User: The target is acyl-CoA thioesterase.

Target sequence: MSAGADPGPAGICILRRVEWMDTDAAGIWHWTTAMRFAEAAEAELHTALGIVDRTFGVTPRLAVAAEFRAPLRFNDLVRIDFRVDRVGRSSVAYAFTLARDDVLAAEGRVTTCLVEGAGGRARPWPDDLRAALEHGGRREPAPAA

Starting minibinder: SIEREVVEVNGTKFIIEKDGDILRIYVKSEDGIPDVHYNAIGYRITVERTDEPNLWKITIEKI

The predicted pose of the binder on its target:
């Protein structure tokens, strides 16, 4: 029954605009823009899962990778799809895509690790946090305050 | 063979390795993941921690 009742790995879809500071002198986005969007999606997902208070400040990045498929320009509306791909003992890998309309602009991965505190050792995911990531399903962004 | 250069910009040292079509850049960053103000269509850019504290590896390779 678990497979039929399992909502699947946590994920979220959010919308963001390319801002002027996200672009080079020619108005074309750069890698830092992709990272900013992925970080926004991660924060929105943790908030929607109700775990942000336990993960904020204690999940540093281990790796970020992105493959660039098409340019984005100032004021483009970007759809960010961000989902848990795999949860390790102390880490979590996310996969994400960035798209404008029907054009895939980039796709990538983010890996973070749970630590005891800023600069602390890696520690295993508590069962309830692991379950939120592995089985949290698709979430809607939390309402703005 | 791997070509290696050490470059310094504003007091920050970069170790740049070119291994065929793969470019690797090692850089220290104490403020977390370093910024990359670059992209190129058809390339994968990876930024990851190394085993050395505050040392990051940037890999740029054609997809």
């Amino acid at each position: 029954m678990s497979a039929g009742a399992d909502p699947g790995p946590a994920g979220i879809c959010i919308l963001r605009r390319v801002e002027w500071m996200d672009t080079d002198a020619a108005g074309i986005w750069h890698w830092t823009t992709a990272m900013r969007f992925a970080e926004a999606a991660e924060a929105e997902l943790h908030t929607a899962l109700g775990i942000v208070d336990r993960t904020f400040g204690v999940t540093p990045r281990l790796a970020v990778a992105a493959e660039f498929r098409a340019p984005l320009r100032f004021n483009d509306l970007v759809r960010i799809d961000f989902r848990v791909d795999r949860v390790g003992r102390s880490s979590v890998a996310y996969a994400f895509t960035l798209a404008r309309d029907d054009v895939l602009a980039a796709e990538g991965r983010v890996t973070t690790c749970l630590v005891e505190g800023a600069g602390g050792r890696a520690r295993p995911w508590p069962d309830d946090l692991r379950a939120a990531l592995e089985h949290g399903g698709r979430r809607e962004p939390a309402p703005a305050a | 063979s791997i070509e290696r250069e050490v470059v310094e910009v504003n007091g920050t040292k970069f170790i740049i390795e070119k291994d065929g079509d793969i470019l690797r850049i090692y850089v220290k960053s104490e403020d977390g993941i370093p910024d990359v103000h670059y992209n190129a269509i058809g390339y994968r850019i990876t930024v990851e921690r190394t085993d050395e504290p505050n040392l990051w590896k940037i890999t740029i390779e054609k997809i």

Expert: None of the binders here has been made or tested, and their structures and binding effects are all predictions.

User: Is the interaction likely to be reinforced by mutating the binder's histidine 37 to lysine, tyrosine 38 to phenylalanine and isoleucine 63 to leucine?

Expert: Yes, likely reinforced. All three sit in loops. Lys37 rests against the target's His30, which histidine only grazed. Phe38 keeps the backbone hydrogen bond to the target's Trp31 and adds packing against it, while Leu63 meets the target's Glu67 as isoleucine did. Neighboring contacts shift too, so no single mutation can be credited. This variant becomes the reference, the design that further mutations build on.

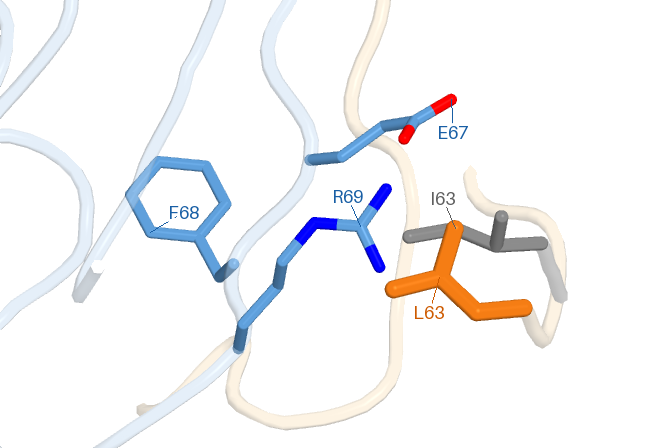
Isoleucine 63 to leucine beside the target's Glu67, Phe68 and Arg69, with the old side chain gray, the new one orange and target residues blue. Here and below, any dashes link polar atoms that lie close in one sampled model; a bond that most other predictions lack is treated as absent in the text.

User: Which binds more tightly, the valine 47 to alanine variant or the reference?

Expert: The variant, by prediction, so it becomes the reference. Position 47, in the binder's fourth strand, keeps its contact with the target's Trp31 and its backbone hydrogen bond to Val64. The binder's Ile33 now reaches the target's Trp31 and Met35, and its Trp56 reaches Arg61. A smaller side chain may let these neighbors settle closer.

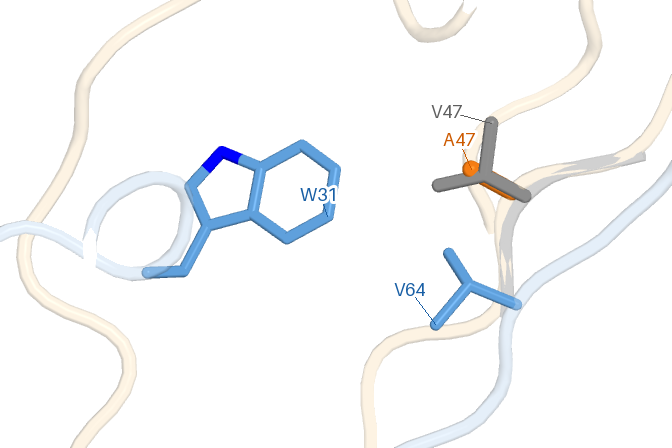
Valine 47 to alanine, with the target's Trp31 and Val64.

User: What does alanine 40 to arginine do to binding?

Expert: It greatly weakens predicted binding. Alanine in this loop nestles against the target's Phe68, whereas arginine only brushes it. A long, charged side chain probably fits poorly where a methyl group sufficed.

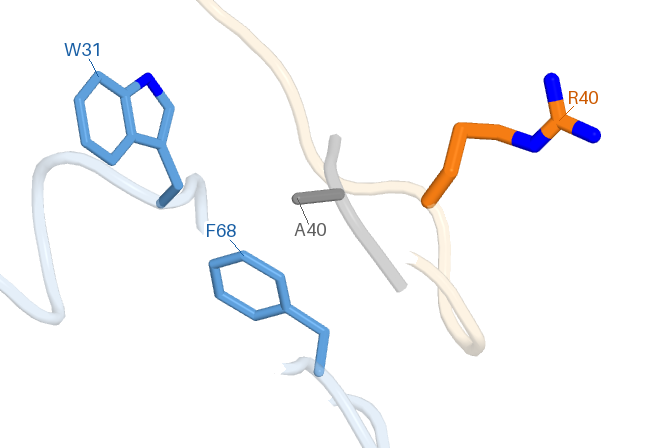
Alanine 40 to arginine, near the target's Trp31 and Phe68.

User: Is arginine 44 to leucine with glutamate 48 to proline a neutral change?

Expert: No, it's predicted to be highly detrimental. Both lie in the fourth strand. Leu44 still touches the target's Glu67 but cannot form arginine's salt bridge, and Pro48 loses most of glutamate's contact with the target's Ala63. Proline also tends to distort strands, so either mutation could be responsible.

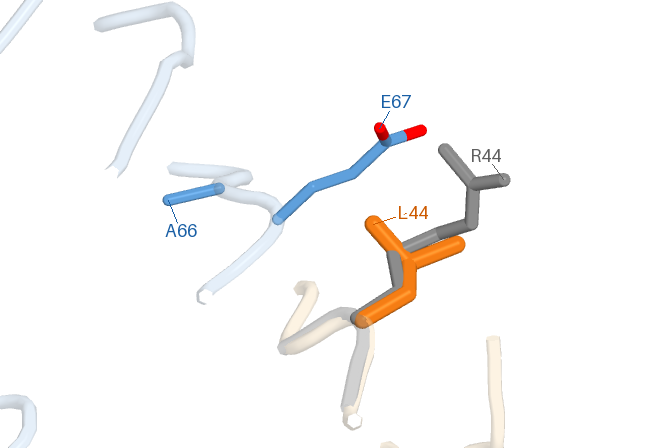
Arginine 44 to leucine, beside the target's Ala66 and Glu67.

User: Do alanine 40 to leucine and leucine 63 to glutamate make a better or a worse binder?

Expert: A much worse one in the predictions, with no reliable placement on the target. Leucine may be too bulky for alanine's spot against the target's Phe68, and glutamate could repel the target's Glu67, which Leu63 touched. Their effects can't be separated.

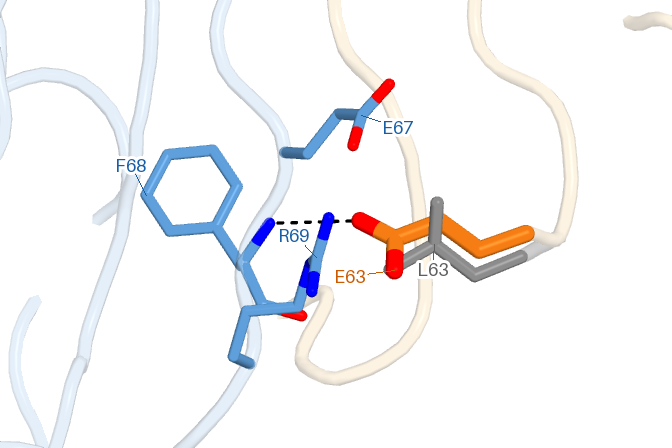
Leucine 63 to glutamate, with the target's Glu67, Phe68 and Arg69.

User: Is proline 34 to threonine likely to reinforce the interaction?

Expert: No, it's likely to undermine it severely. This loop proline only skims the target's Trp31 and Thr32, and threonine skims Thr32 alone. Next door, however, the binder's Ile33 loses the target's Met35, Arg61 and Val64. Proline's rigidity probably holds Ile33 in position.

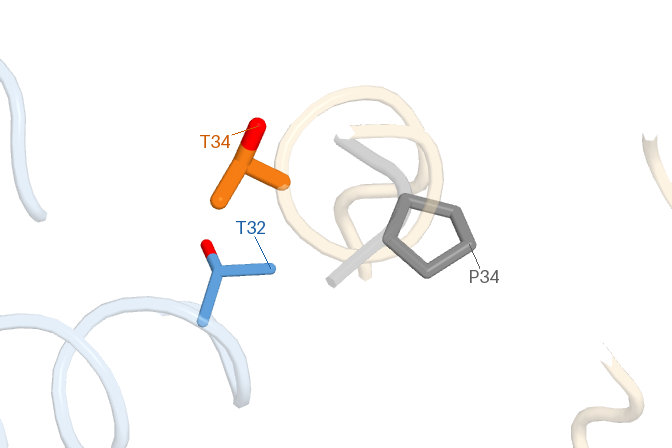
Proline 34 to threonine near the target's Thr32, with the old binder superimposed on the new pose.

User: Between the isoleucine 58 to arginine variant and the reference, which binds more tightly?

Expert: The reference, by a wide predicted margin; the variant finds no convincing binding position. Ile58, in the fifth strand, has only glancing contact with the target's Trp31, too little to explain this. A charge here might disturb the binder's own hydrophobic packing.

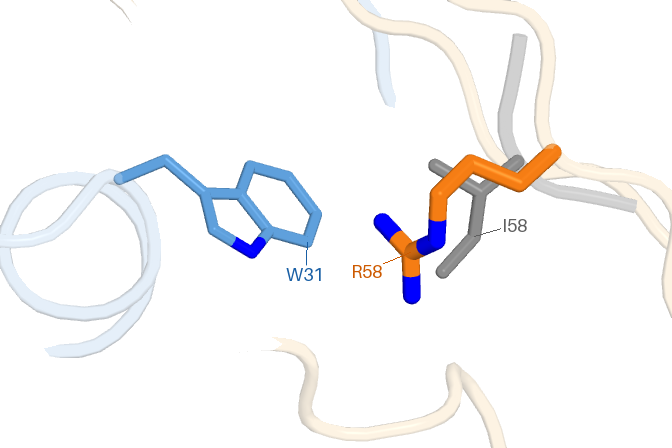
Isoleucine 58 to arginine, near the target's Trp31.

User: What do tyrosine 43 to phenylalanine, glutamate 48 to asparagine and tryptophan 56 to phenylalanine do together?

Expert: They sharply weaken predicted binding and leave the complex's arrangement uncertain. In the reference, these strand residues all meet the target: Tyr43 bonds to Phe68 through the backbone, Glu48 lies against Ala63, and Trp56 covers Arg61 and Leu62. A smaller ring at 56 might cover less, but the cause isn't isolated.

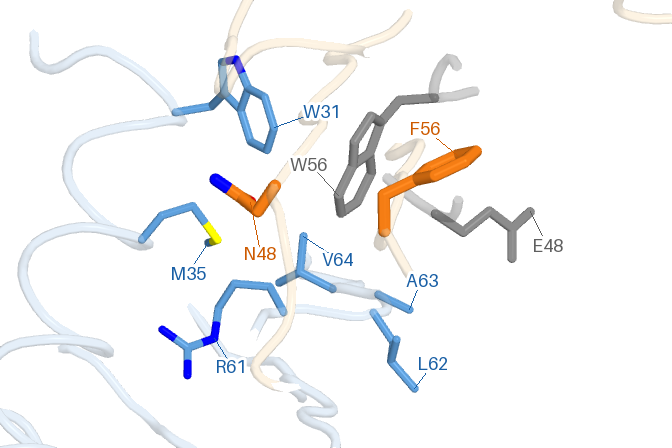
Tryptophan 56 to phenylalanine and glutamate 48 to asparagine near the target's Arg61, Leu62 and Ala63, with the variant overlaid on the earlier design's pose.

User: Is arginine 49 to isoleucine neutral for binding?

Expert: No, it's computed to be detrimental. Isoleucine preserves this strand position's backbone bond and packing with the target's Leu62. It loses arginine's hydrogen bond to the backbone of the target's Arg61, and the binder's Trp56 also parts from Arg61. Arginine's polar tip seems to secure this end of the interface.

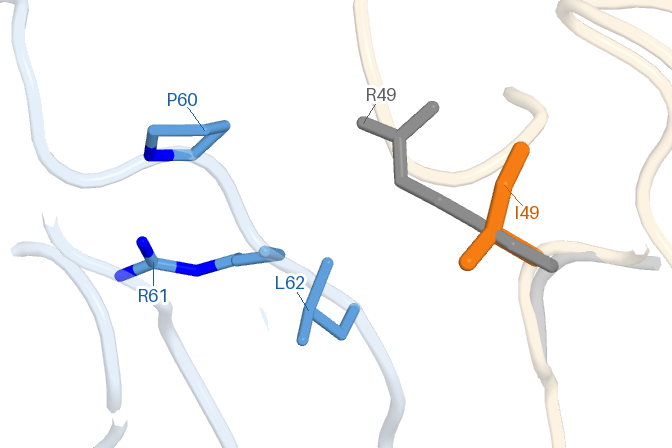
Arginine 49 to isoleucine, with the target's Pro60, Arg61 and Leu62.

User: Does phenylalanine 38 to leucine give a better or a worse binder?

Expert: A worse one, as modelled. Leucine still leans on the target's Trp31, but the backbone hydrogen bond to that residue disappears. The flat phenyl ring may position the loop better for that bond.

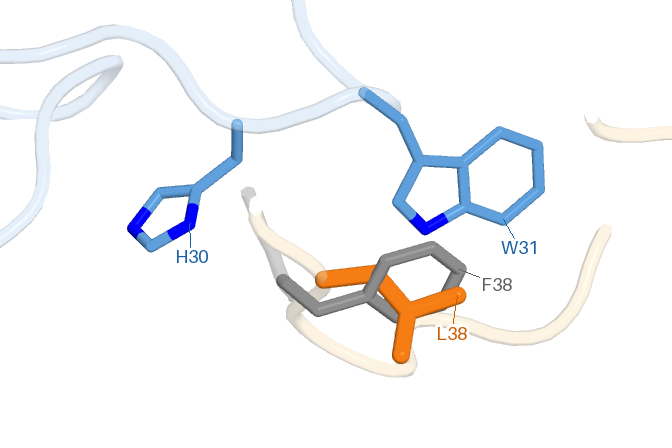
Phenylalanine 38 to leucine, beside the target's His30 and Trp31.

User: Are proline 34 to glutamine and alanine 47 to isoleucine likely to reinforce the interaction?

Expert: No, they likely undermine it badly. Gln34 just grazes the target's Thr32, and Ile47 keeps alanine's contacts with Trp31 and Val64. The binder's Ile33, though, loses the target's Trp31, Met35 and Arg61. Earlier rounds suggest that both removing the proline and enlarging position 47 could displace it.

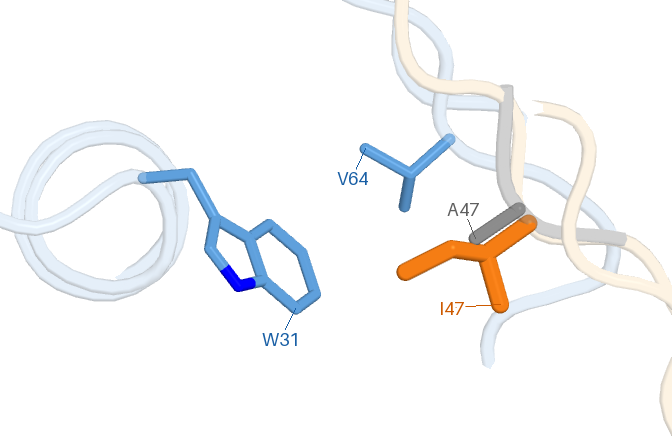
Alanine 47 to isoleucine, with the target's Trp31 and Val64.

User: Compare the reference with a variant carrying alanine 40 to valine, alanine 47 to leucine and arginine 49 to histidine. Which binds more tightly?

Expert: The reference is predicted to bind far more tightly, and the variant has no dependable docking position. The larger side chains may crowd the target's Phe68 and Trp31, where the alanines sat, and histidine may be too short for arginine's bond to the target's Arg61. Any of these could contribute.

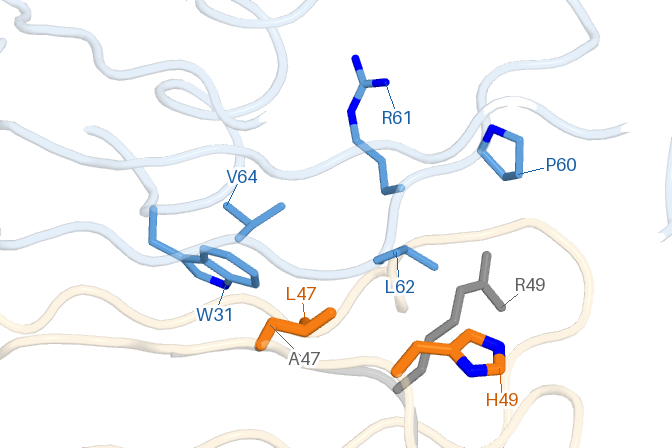
Alanine 47 to leucine and arginine 49 to histidine, with the target's Trp31, Arg61, Leu62 and Val64.

User: What happens to binding with isoleucine 41 to alanine, isoleucine 45 to valine and alanine 47 to isoleucine?

Expert: Predicted binding weakens greatly, and no trustworthy complex emerges. In the reference, the loop's Ile41 covers the target's Ala70 and Pro71, while the strand's Ile45 contacts Trp31 and Phe68. The variant trims both and adds bulk at 47, beside the target's Trp31, so the cause remains open.

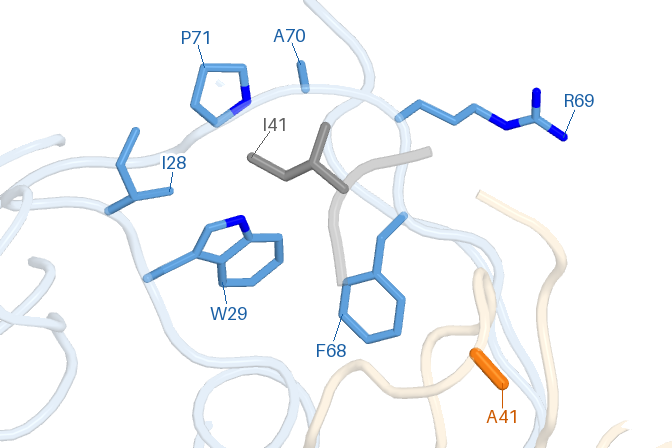
Isoleucine 41 to alanine near the target's Phe68, Ala70 and Pro71, with the variant overlaid on the earlier design's pose.

User: Is phenylalanine 38 to tryptophan with tryptophan 56 to phenylalanine a neutral change?

Expert: No, it's expected to be very detrimental, with the binder's placement unresolved. Tryptophan may be oversized where Phe38 met the target's Trp31, and phenylalanine undersized where Trp56 met Arg61 and Leu62. Both variants carrying Phe56 fare badly, though neither isolates it.

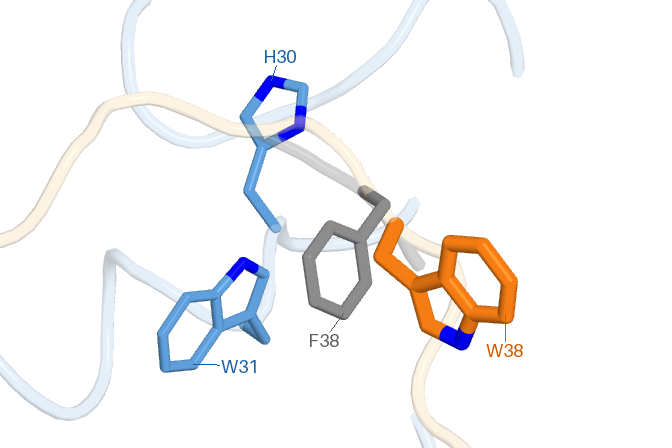
Phenylalanine 38 to tryptophan, beside the target's His30 and Trp31.

User: Do lysine 37 to histidine, phenylalanine 38 to tyrosine and isoleucine 45 to leucine make the binder better or worse?

Expert: Much worse, by prediction. His37 gains a hydrogen bond to the target's His30, but Tyr38 keeps only its backbone bond to Trp31, losing the packing. Leu45 retains isoleucine's contacts with the target's Trp31, Ala66 and Phe68. These differences don't readily explain so large a drop.

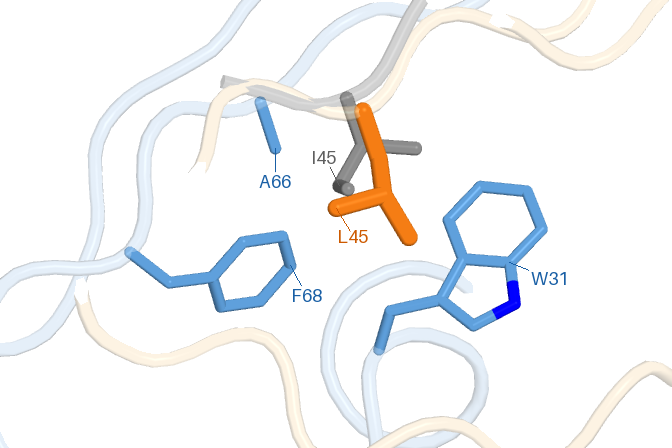
Isoleucine 45 to leucine, with the target's Trp31, Ala66 and Phe68.

User: Are lysine 37 to alanine and leucine 63 to arginine likely to reinforce the interaction?

Expert: No, it's likely to be heavily undermined. Ala37 still touches the target's His30, and Arg63 turns leucine's contact with Glu67 into a salt bridge. However, the binder's Phe38 loses its backbone bond to the target's Trp31. The new charge pair may not compensate for a shifted loop.

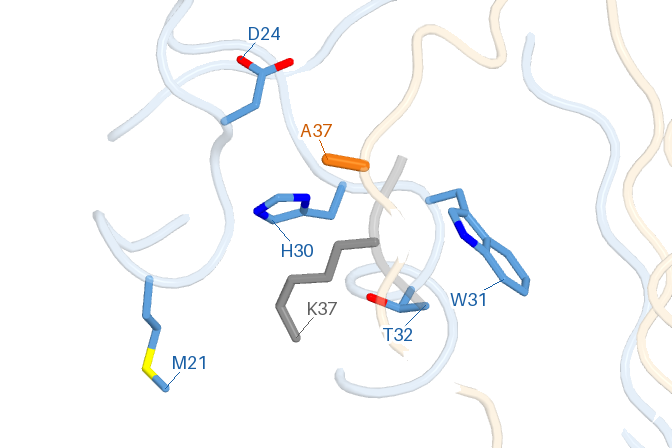
Lysine 37 to alanine, near the target's Asp24, His30 and Trp31.

User: Which binds more tightly, the reference or a variant with isoleucine 33 to valine, tyrosine 43 to lysine and alanine 47 to valine?

Expert: The reference is expected to. Lys43 and Val47 preserve their backbone bonds to the target's Phe68 and Val64. But the shorter Val33 reaches only the target's Arg61, giving up Trp31, Met35 and Val64, and the binder's Trp56 leaves Leu62. Reduced hydrophobic contact is a plausible cause, though it can't be assigned to one mutation.

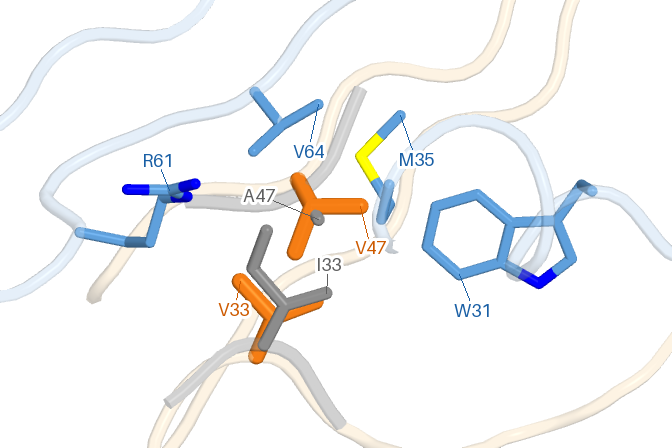
Isoleucine 33 to valine and alanine 47 to valine, with the target's Trp31, Met35, Arg61 and Val64.

User: What do isoleucine 45 to valine and threonine 46 to isoleucine do to binding?

Expert: They strengthen predicted binding, and the variant becomes the reference. Val45 keeps its contacts with the target's Trp31 and Phe68 and its backbone bond to Ala66. Ile46 rests on the target's Ala65, as threonine did. With the same partners, the contacts don't explain the gain, although both residues suit a strand and isoleucine may better match Ala65's nonpolar methyl group.

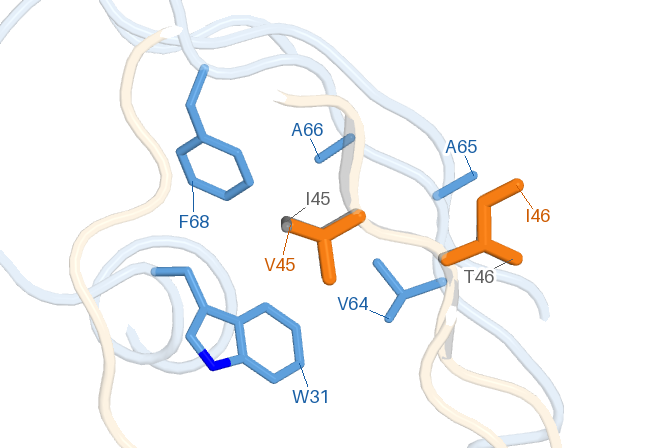
Isoleucine 45 to valine and threonine 46 to isoleucine, with the target's Trp31, Ala65, Ala66 and Phe68.

User: Which design comes out best overall?

Expert: That last variant, which is predicted to bind far better than the starting design, with a confidently modelled interface. It carries the new Lys37, Phe38, Val45, Ile46, Ala47 and Leu63.

Final sequence: SIEREVVEVNGTKFIIEKDGDILRIYVKSEDGIPDVKFNAIGYRVIAERTDEPNLWKITIEKL

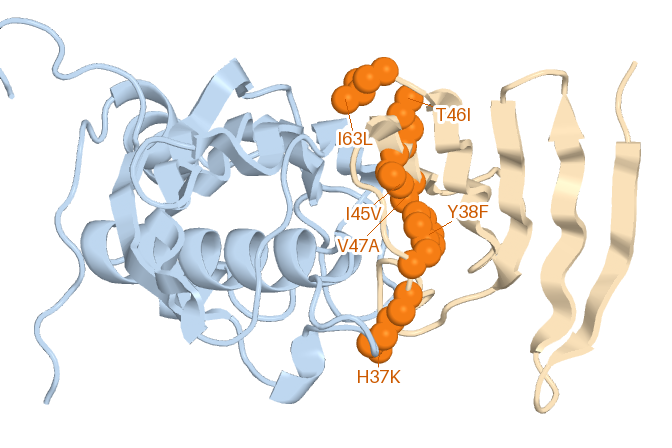
The whole final complex, with the target pale blue, the binder pale orange and side chains that differ from the start as orange spheres.

User: What does this target want from a binder?

Expert: The predictions favor a binder strand, residues 42 to 49, paired through backbone hydrogen bonds with the target's Leu62 to Phe68. Along it, they favor branched hydrophobic residues at 45 and 46, a small alanine at 47, and arginines at 44 and 49 for the target's Glu67 and the backbone of its Arg61.

Around that strand, the favored contacts are mostly nonpolar. The binder's Ile33, apparently braced by Pro34, spans the target's Trp31, Met35, Arg61 and Val64. Phe38 meets the target's Trp31, Ala40 its Phe68, Ile41 its Ala70 and Pro71, and Trp56 its Arg61 and Leu62.

Single mutations argue against replacing the binder's Pro34, Phe38 or Arg49, putting arginine at 40 or 58, or enlarging 47 to valine. Combined mutations suggest, less firmly, avoiding proline at 48, charge at 63 and smaller side chains at 33, 41 or 56. An added salt bridge or hydrogen bond is no guarantee of better predicted binding, especially when contact with the target's Trp31 suffers.